An arginine stands among the largely nonpolar side chains of one helix of Mini-ribonuclease 3 from Eubacteriales, the target here. A 70-residue minibinder lays two helices over this site and meets the arginine with a glutamate. All structures and outcomes below are computed predictions about the interface, not measurements.

Target sequence: MEPILYSKTEATRMLHLALAFVGDAVYELYIRTHILSDGNMTAGALHKTAIKYVCAHGQAYAAEMLKDKLSEEETYIFKRGRNAWSATVPKNCNVTEYRQATGLEALIGYLHLIGEKDRTDEILSFCVSQIDQKEE

Starting binder, the first lead: QKKFFHFSDKQVEYLKEMRAEFRELKKAFKYLLKNADDNDKKGKKILKDEIAWSQKHIKGLNSFLKAVKQ

A model of the two together, with the target as the first chain:
């Protein structure tokens, strides 16, 4: 592997993007595993249910509901992930929601990679419950 | 030197465990597709899409694990 030289800013951004990548995978895996365990889910309901949780709008809403329930450390990780996305936002997306979703994913990725399984599950379950309540 | 970030052996282990979970999820969707009603074309398409999505994450984790290994 060739040496990679990064500025301090670039290294920080790359770390948070790596955390968000992991967190995206954890979150999406949780949602689909949760849906499949229901047993009564039709194929149509599976698609509709998964989308409401995994889209940036849903994740941004869950992140907003979560903010008062995070520790100082968790808040720090969330904010760094959210703010690291300042220069490379996908075209034609809601920037605020995308950044909020990225912050949430960075937090989830962080907790997963440090082995905080109970806290990770608690946060994931909370996100699902909040999105469900919003749609009622 | 390689100083800006790296993943420990334990963190790599967690990533490999997550990849295994996606493989199991892919198997579950394949099972559902195999047993789906042939007349439920919409349901079968949704299951095919979920299989492809599962594979996409497996491939992404493969590439990510290759990039972060020491």
């Amino acid at each position: 592997m060739e040496p990679i030289l990064y500025s301090k800013t670039e290294a920080t951004r790359m770390l948070h993007l790596a955390l968000a990548f992991v967190g995206d995978a954890v979150y999406e895996l949780y949602i689909r595993t949760h849906i499949l365990s229901d047993g009564n889910m039709t194929a149509g309901a599976l698609h509709k249910t998964a989308i409401k949780y995994v889209c940036a709008h849903g994740q941004a809403y869950a992140a907003e509901m979560l903010k008062d329930k995070l520790s100082e450390e968790e808040t720090y990780i969330f904010k760094r992930g959210r703010n690291a996305w300042s220069a490379t936002v996908p075209k034609n997306c809601n920037v605020t929601e995308y950044r909020q979703a990225t912050g949430l994913e960075a937090l989830i990725g962080y907790l997963h990679l440090i082995g905080e399984k109970d806290r990770t599950d608690e946060i994931l379950s909370f996100c699902v419950s909040q999105i469900d309540q919003k749609e009622e | 030197q390689k100083k800006f970030f790296h993943f420990s052996d334990k963190q790599v282990e967690y990533l490999k465990e997550m990849r295994a979970e996606f493989r199991e999820l892919k198997k579950a969707f394949k099972y559902l597709l195999k047993n789906a009603d042939d007349n439920d074309k919409k349901g079968k398409k949704i299951l095919k899409d979920e299989i492809a999505w599962s594979q996409k994450h497996i491939k992404g984790l493969n590439s990510f694990l290759k990039a972060v290994k020491q």

## Candidate 1: G43M

Q: Does G43M leave predicted binding intact?

A: Yes, essentially untouched. G43, in the binder's second helix, only grazes the target's A43, whereas methionine rests against both T42 and A43. The added contact brings no evident benefit, and the starting design remains the current lead.

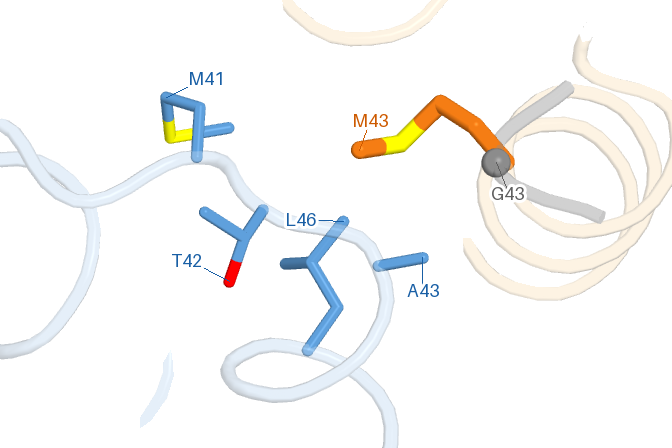
G43M beside target M41, T42, A43 and L46, with the old side chain gray, the new one orange and target residues blue. Here and below, any dashes link polar atoms that lie close in one sampled model; some don't hold up in repeat predictions, and the text doesn't count them.

## Candidate 2: W53L

Q: Is any binding penalty predicted for W53L?

A: None; the prediction is a large bonus. Tryptophan in the second helix lies against the target's E28 and R32. Leucine only brushes them, while the binder's H57 gains contact with E28. Removing the bulky ring may let the helix settle more comfortably. W53L is carried forward.

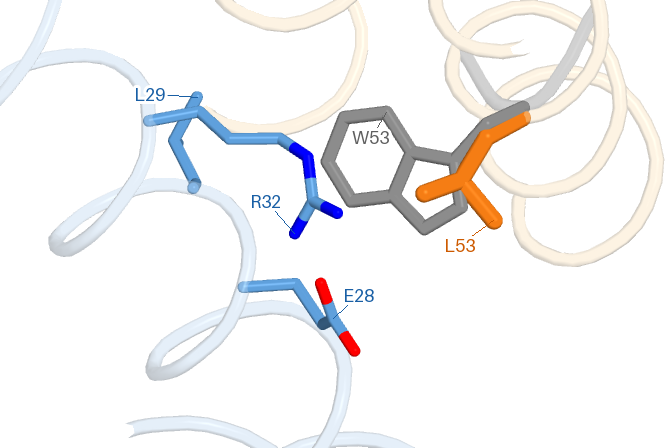
W53L with target E28, L29 and R32.

## Candidate 3: E50Y

Q: Might E50Y be expected to bind more poorly than the current lead?

A: Yes, far poorer binding is expected. The binder's E50, in the second helix, forms a salt bridge with the target's R32 and touches its L46. With tyrosine, the binder cannot be placed reliably. A large neutral ring plausibly makes a poor substitute for the charge pairing, and E50 stays.

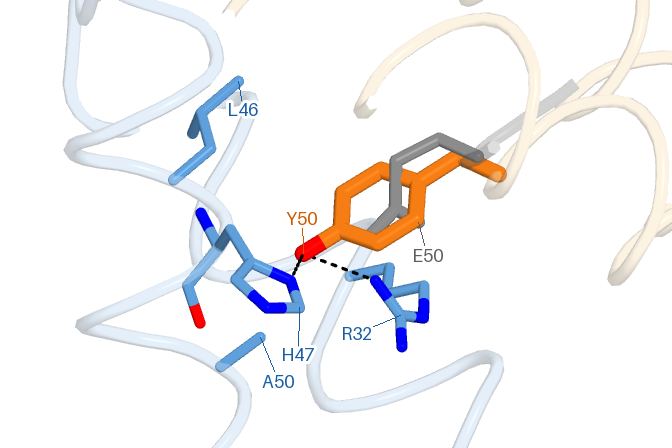
E50Y with target R32, L46, H47 and A50.

## Candidate 4: F64Y

Q: What does F64Y do to computed affinity?

A: Computed affinity decreases. Late in the second helix, F64 covers the target's A18, F21 and V22. Tyrosine loses V22, perhaps because its hydroxyl is ill suited to this nonpolar patch. Elsewhere, binder Y14 gains target K117 and binder F29 loses target L36. The mutation is dropped.

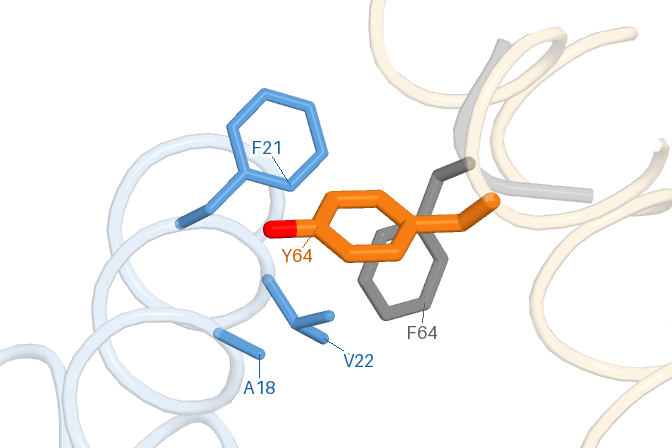
F64Y with target A18, F21 and V22.

## Candidate 5: E50D

Q: Is E50D predicted to bind more tightly than the current lead?

A: No; predicted binding is much weaker. Aspartate keeps the salt bridge to the target's R32 but gives up glutamate's packing against R32 and L46. Binder F29 also loses target L46, although binder Y14 gains target H112. Charge alone seems insufficient without glutamate's extra length, and E50 is retained.

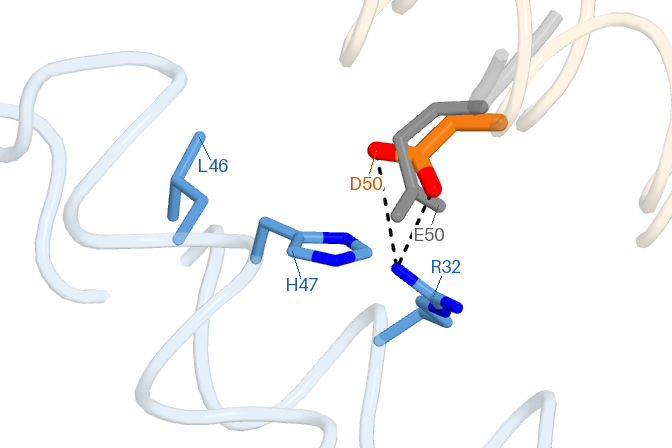
E50D with target R32, L46 and H47.

## Candidate 6: L25F

Q: Does modelled binding survive L25F intact?

A: No, it is severely impaired in the prediction. L25, in the binder's first helix, nestles against the target's R32 and L36. The phenylalanine variant yields no dependable arrangement, so its contacts are unknown. The larger, rigid ring may not fit, and leucine stays.

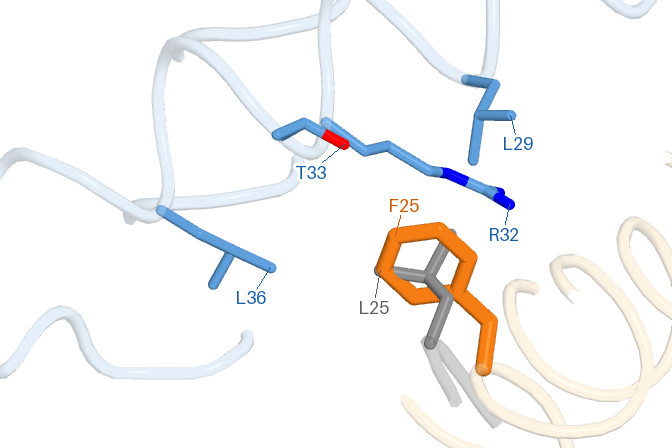
L25F with target L29, R32, T33 and L36.

## Candidate 7: Q1L

Q: Does Q1L carry a predicted binding penalty?

A: None, and no bonus either. At the tip of the binder's opening loop, glutamine skims the target's Y6, and leucine finds no lasting partner. There is apparently little at stake here, and the current lead stands.

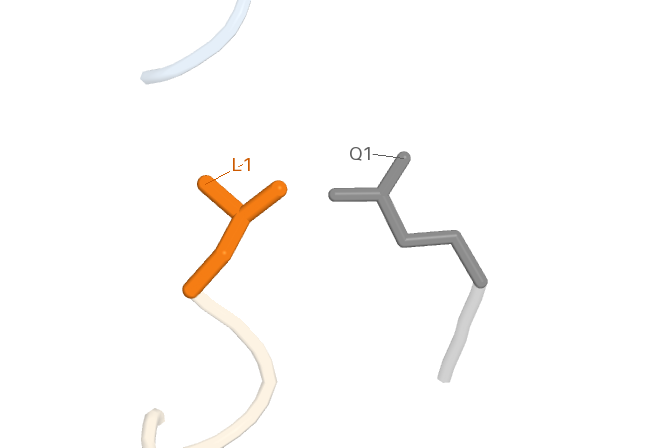
Q1L, with the old binder laid onto the new pose and no target residue near enough to draw.

## Candidate 8: H57Y

Q: Should we expect poorer binding from H57Y?

A: No; it is expected to bind better. Histidine in the second helix contacts the target's A25 and E28. Tyrosine keeps both and extends to D24, packing against it and forming a hydrogen bond. The longer reach to a polar partner probably explains the gain. H57Y joins W53L in the current lead.

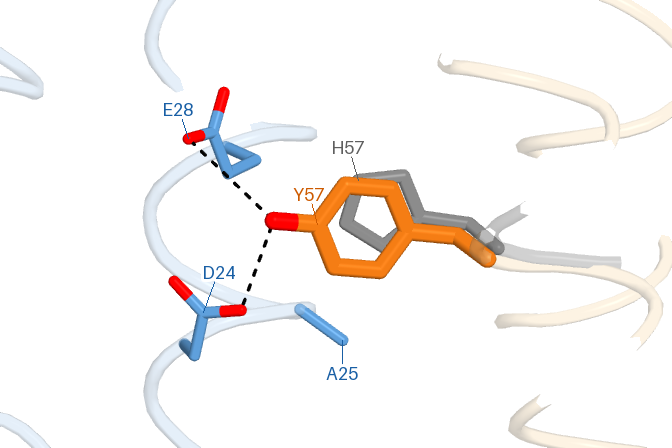
H57Y with target D24, A25 and E28.

## Candidate 9: L25K

Q: How does L25K affect predicted affinity?

A: Predicted affinity falls sharply. Leucine sits against the target's R32 and L36, but with lysine the binder's placement becomes uncertain. A positive charge is probably unwelcome between an arginine and a leucine. Together with L25F, this suggests a need for both nonpolar character and modest size. L25 is kept.

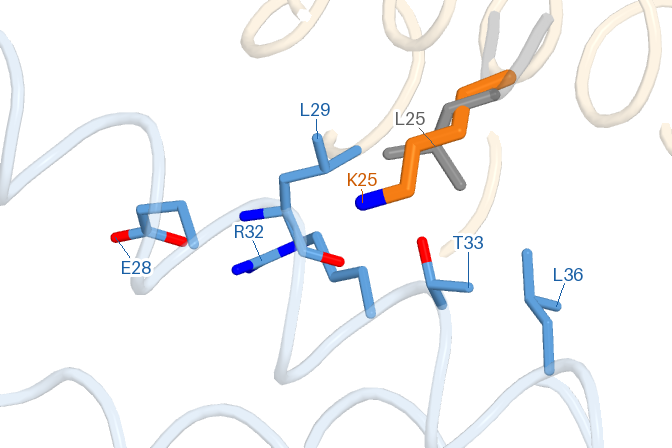
L25K laid onto the earlier design's pose, with target E28, L29, R32, T33 and L36.

## Candidate 10: M18L

Q: Does M18L bind more tightly than the current lead in the prediction?

A: Yes, tighter binding is predicted. Both side chains reach from the first helix to the target's A25 and V26, so the differences lie nearby. Binder Y14 gains a backbone hydrogen bond to target H112, binder E17 a salt bridge with target K117, and binder L25 contact with target L29. Binder Q11 loses its hydrogen bond to the backbone of target L113. Branched leucine may seat the helix a little differently. The current lead becomes M18L/W53L/H57Y.

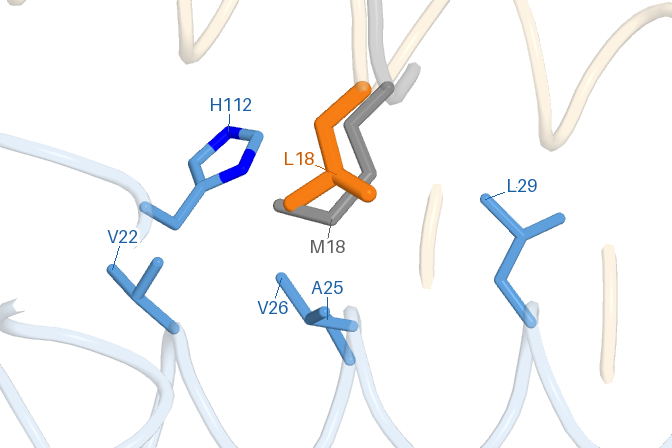
M18L with target V22, A25, V26, L29 and H112.

## Candidate 11: Q11L

Q: Does Q11L preserve computed binding?

A: No, it impairs computed binding. Early in the first helix, either side chain touches the target's L113. With leucine, however, the binder's L15, L18 and L53 lose the target's V22, A25 and R32, respectively. A seemingly good nonpolar match may disturb packing elsewhere. Q11 stays.

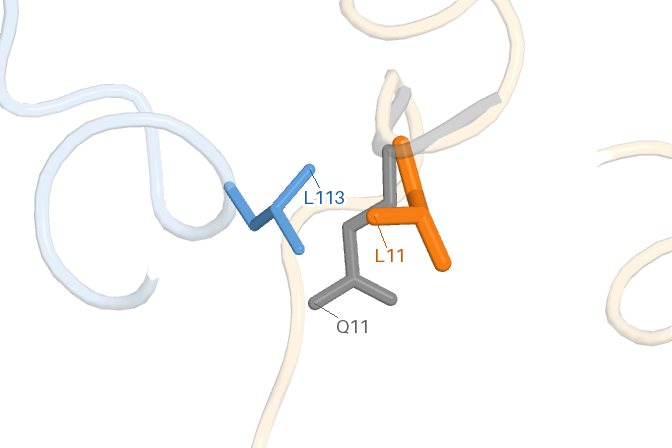
Q11L with target L113.

## Candidate 12: Y14R

Q: Is there a modelled binding cost to Y14R?

A: Neither a cost nor a benefit. In the first helix, arginine reproduces tyrosine's contacts with the target's H112, L113 and G115, including the backbone hydrogen bond to H112. It adds a hydrogen bond to the L113 backbone, while binder E17 loses its salt bridge with target K117. These changes may offset each other, and Y14 remains.

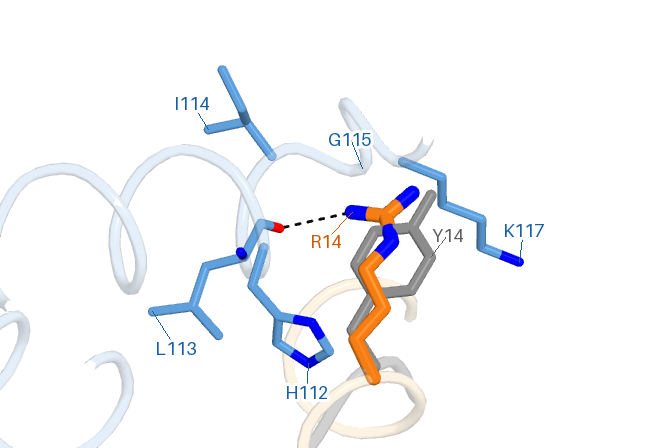
Y14R with target H112, L113, I114, G115 and K117.

## Candidate 13: E21Q

Q: Might E21Q be expected to weaken binding?

A: No; expected binding is similar. Glutamate and glutamine both lean from the first helix onto the target's L29. That contact presumably depends on their shared shape more than on charge. The current lead is unchanged.

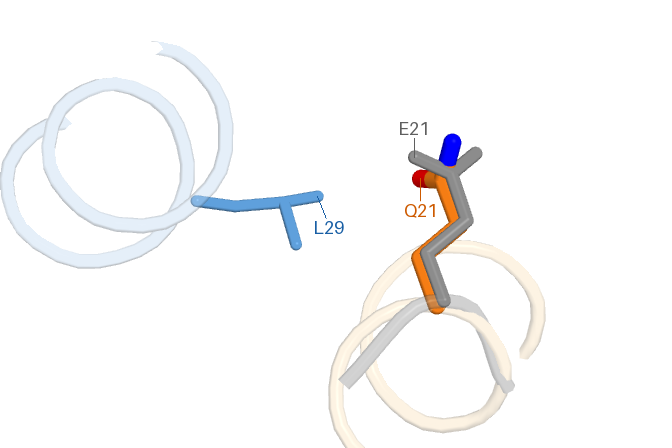
E21Q with target L29.

## Candidate 14: F22M

Q: What is the effect of F22M on modelled affinity?

A: None is discernible. Methionine takes over this first-helix phenylalanine's contacts with the target's A25 and L29, while target R32 gains binder F29 and loses binder L53. A flexible nonpolar chain appears to serve as well as the ring, but the current lead keeps F22.

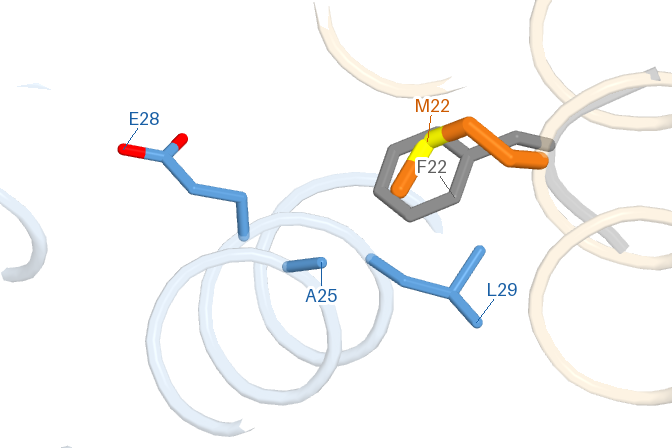
F22M with target A25, E28 and L29.

## Candidate 15: L15W

Q: Is L15W computed to hold the target more tightly than the current lead?

A: No; computed binding is far weaker. Like leucine, tryptophan in the first helix touches the target's V22 and L113. Yet binder L18 loses target A25 and binder F64 loses target V22, even as binder Y57 gains target F21. The large ring may wedge neighbouring side chains away from the surface. The mutation is discarded.

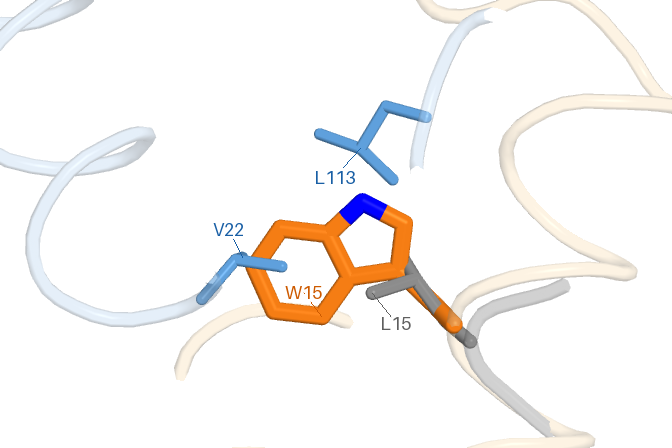
L15W with target V22 and L113.

## Candidate 16: E17D

Q: Is predicted binding intact after E17D?

A: Yes, it is much the same. E17 in the first helix pairs with the target's K117, whereas the shorter aspartate makes no persistent contact. This salt bridge seems to contribute little, perhaps because water competes for the charges. The current lead retains E17.

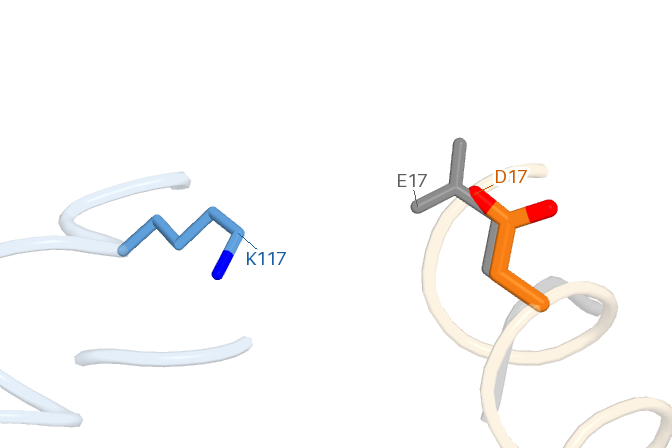
E17D with target K117.

## Candidate 17: F29Q

Q: Any predicted binding penalty from F29Q?

A: Yes, a penalty is predicted. F29 in the first helix rests on the target's L36 and L46, and glutamine holds neither. Binder E50 also loses target L46, and binder L53 loses target R32, although binder Q11 regains its hydrogen bond to the target's L113 backbone. Lost nonpolar packing is the likely cause, and F29 stays.

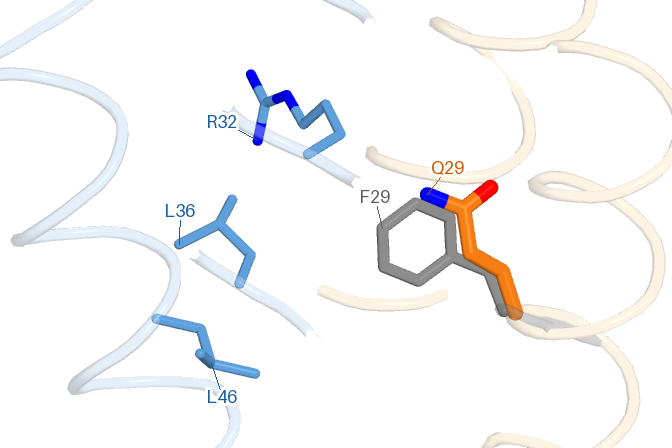
F29Q with target R32, L36 and L46.

## Candidate 18: Y57S

Q: Would Y57S be expected to bind less well?

A: Yes, much poorer binding is expected. Serine forfeits tyrosine's hydrogen bond to the target's D24 and its packing against D24, A25 and E28. The binder's L53 and L61 also lose target R32 and F21, respectively. A hydroxyl apparently helps only on a side chain long enough to deliver it. Y57 is kept.

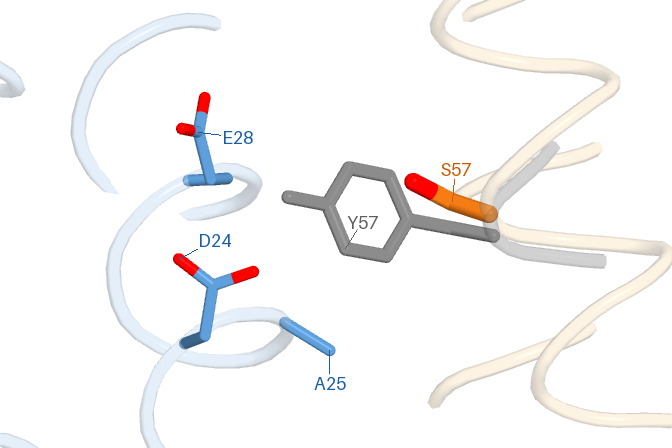
Y57S with target D24, A25 and E28.

## What this target wants

The best design is M18L/W53L/H57Y, predicted to bind far better than the start, with a confidently modelled interface.

Final binder: QKKFFHFSDKQVEYLKELRAEFRELKKAFKYLLKNADDNDKKGKKILKDEIALSQKYIKGLNSFLKAVKQ

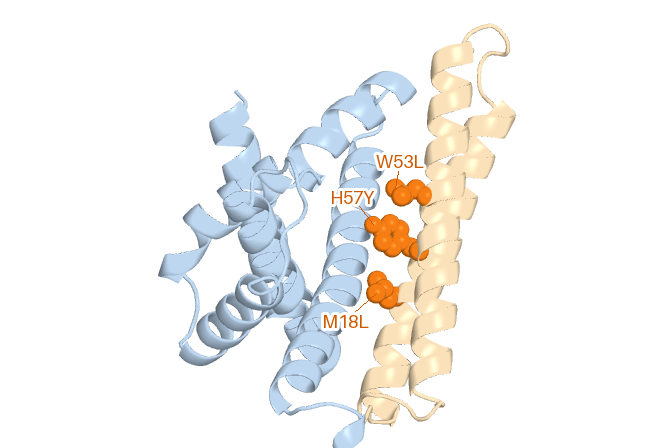
The final complex, with the target pale blue, the binder pale orange and the side chains changed by M18L/W53L/H57Y as orange spheres.

Around the target's R32, the predictions favor glutamate at binder position 50, offering both charge and reach, supported by leucine at 25 and phenylalanine at 29. They favor leucine over tryptophan at 53, and tyrosine at 57 to reach the target's D24. Over the nonpolar surface from target A18 to V26, they prefer leucines at binder positions 15 and 18 and phenylalanine at 64. Beside target L113, binder position 11 does better with glutamine than leucine.

Binder positions 1, 14, 17, 21, 22 and 43 tolerate the one substitution tried at each. The predictions argue against large rings at 15, 25, 50 and 53, shorter side chains at 50 and 57, and added charge or polarity at 25, 29 and 64.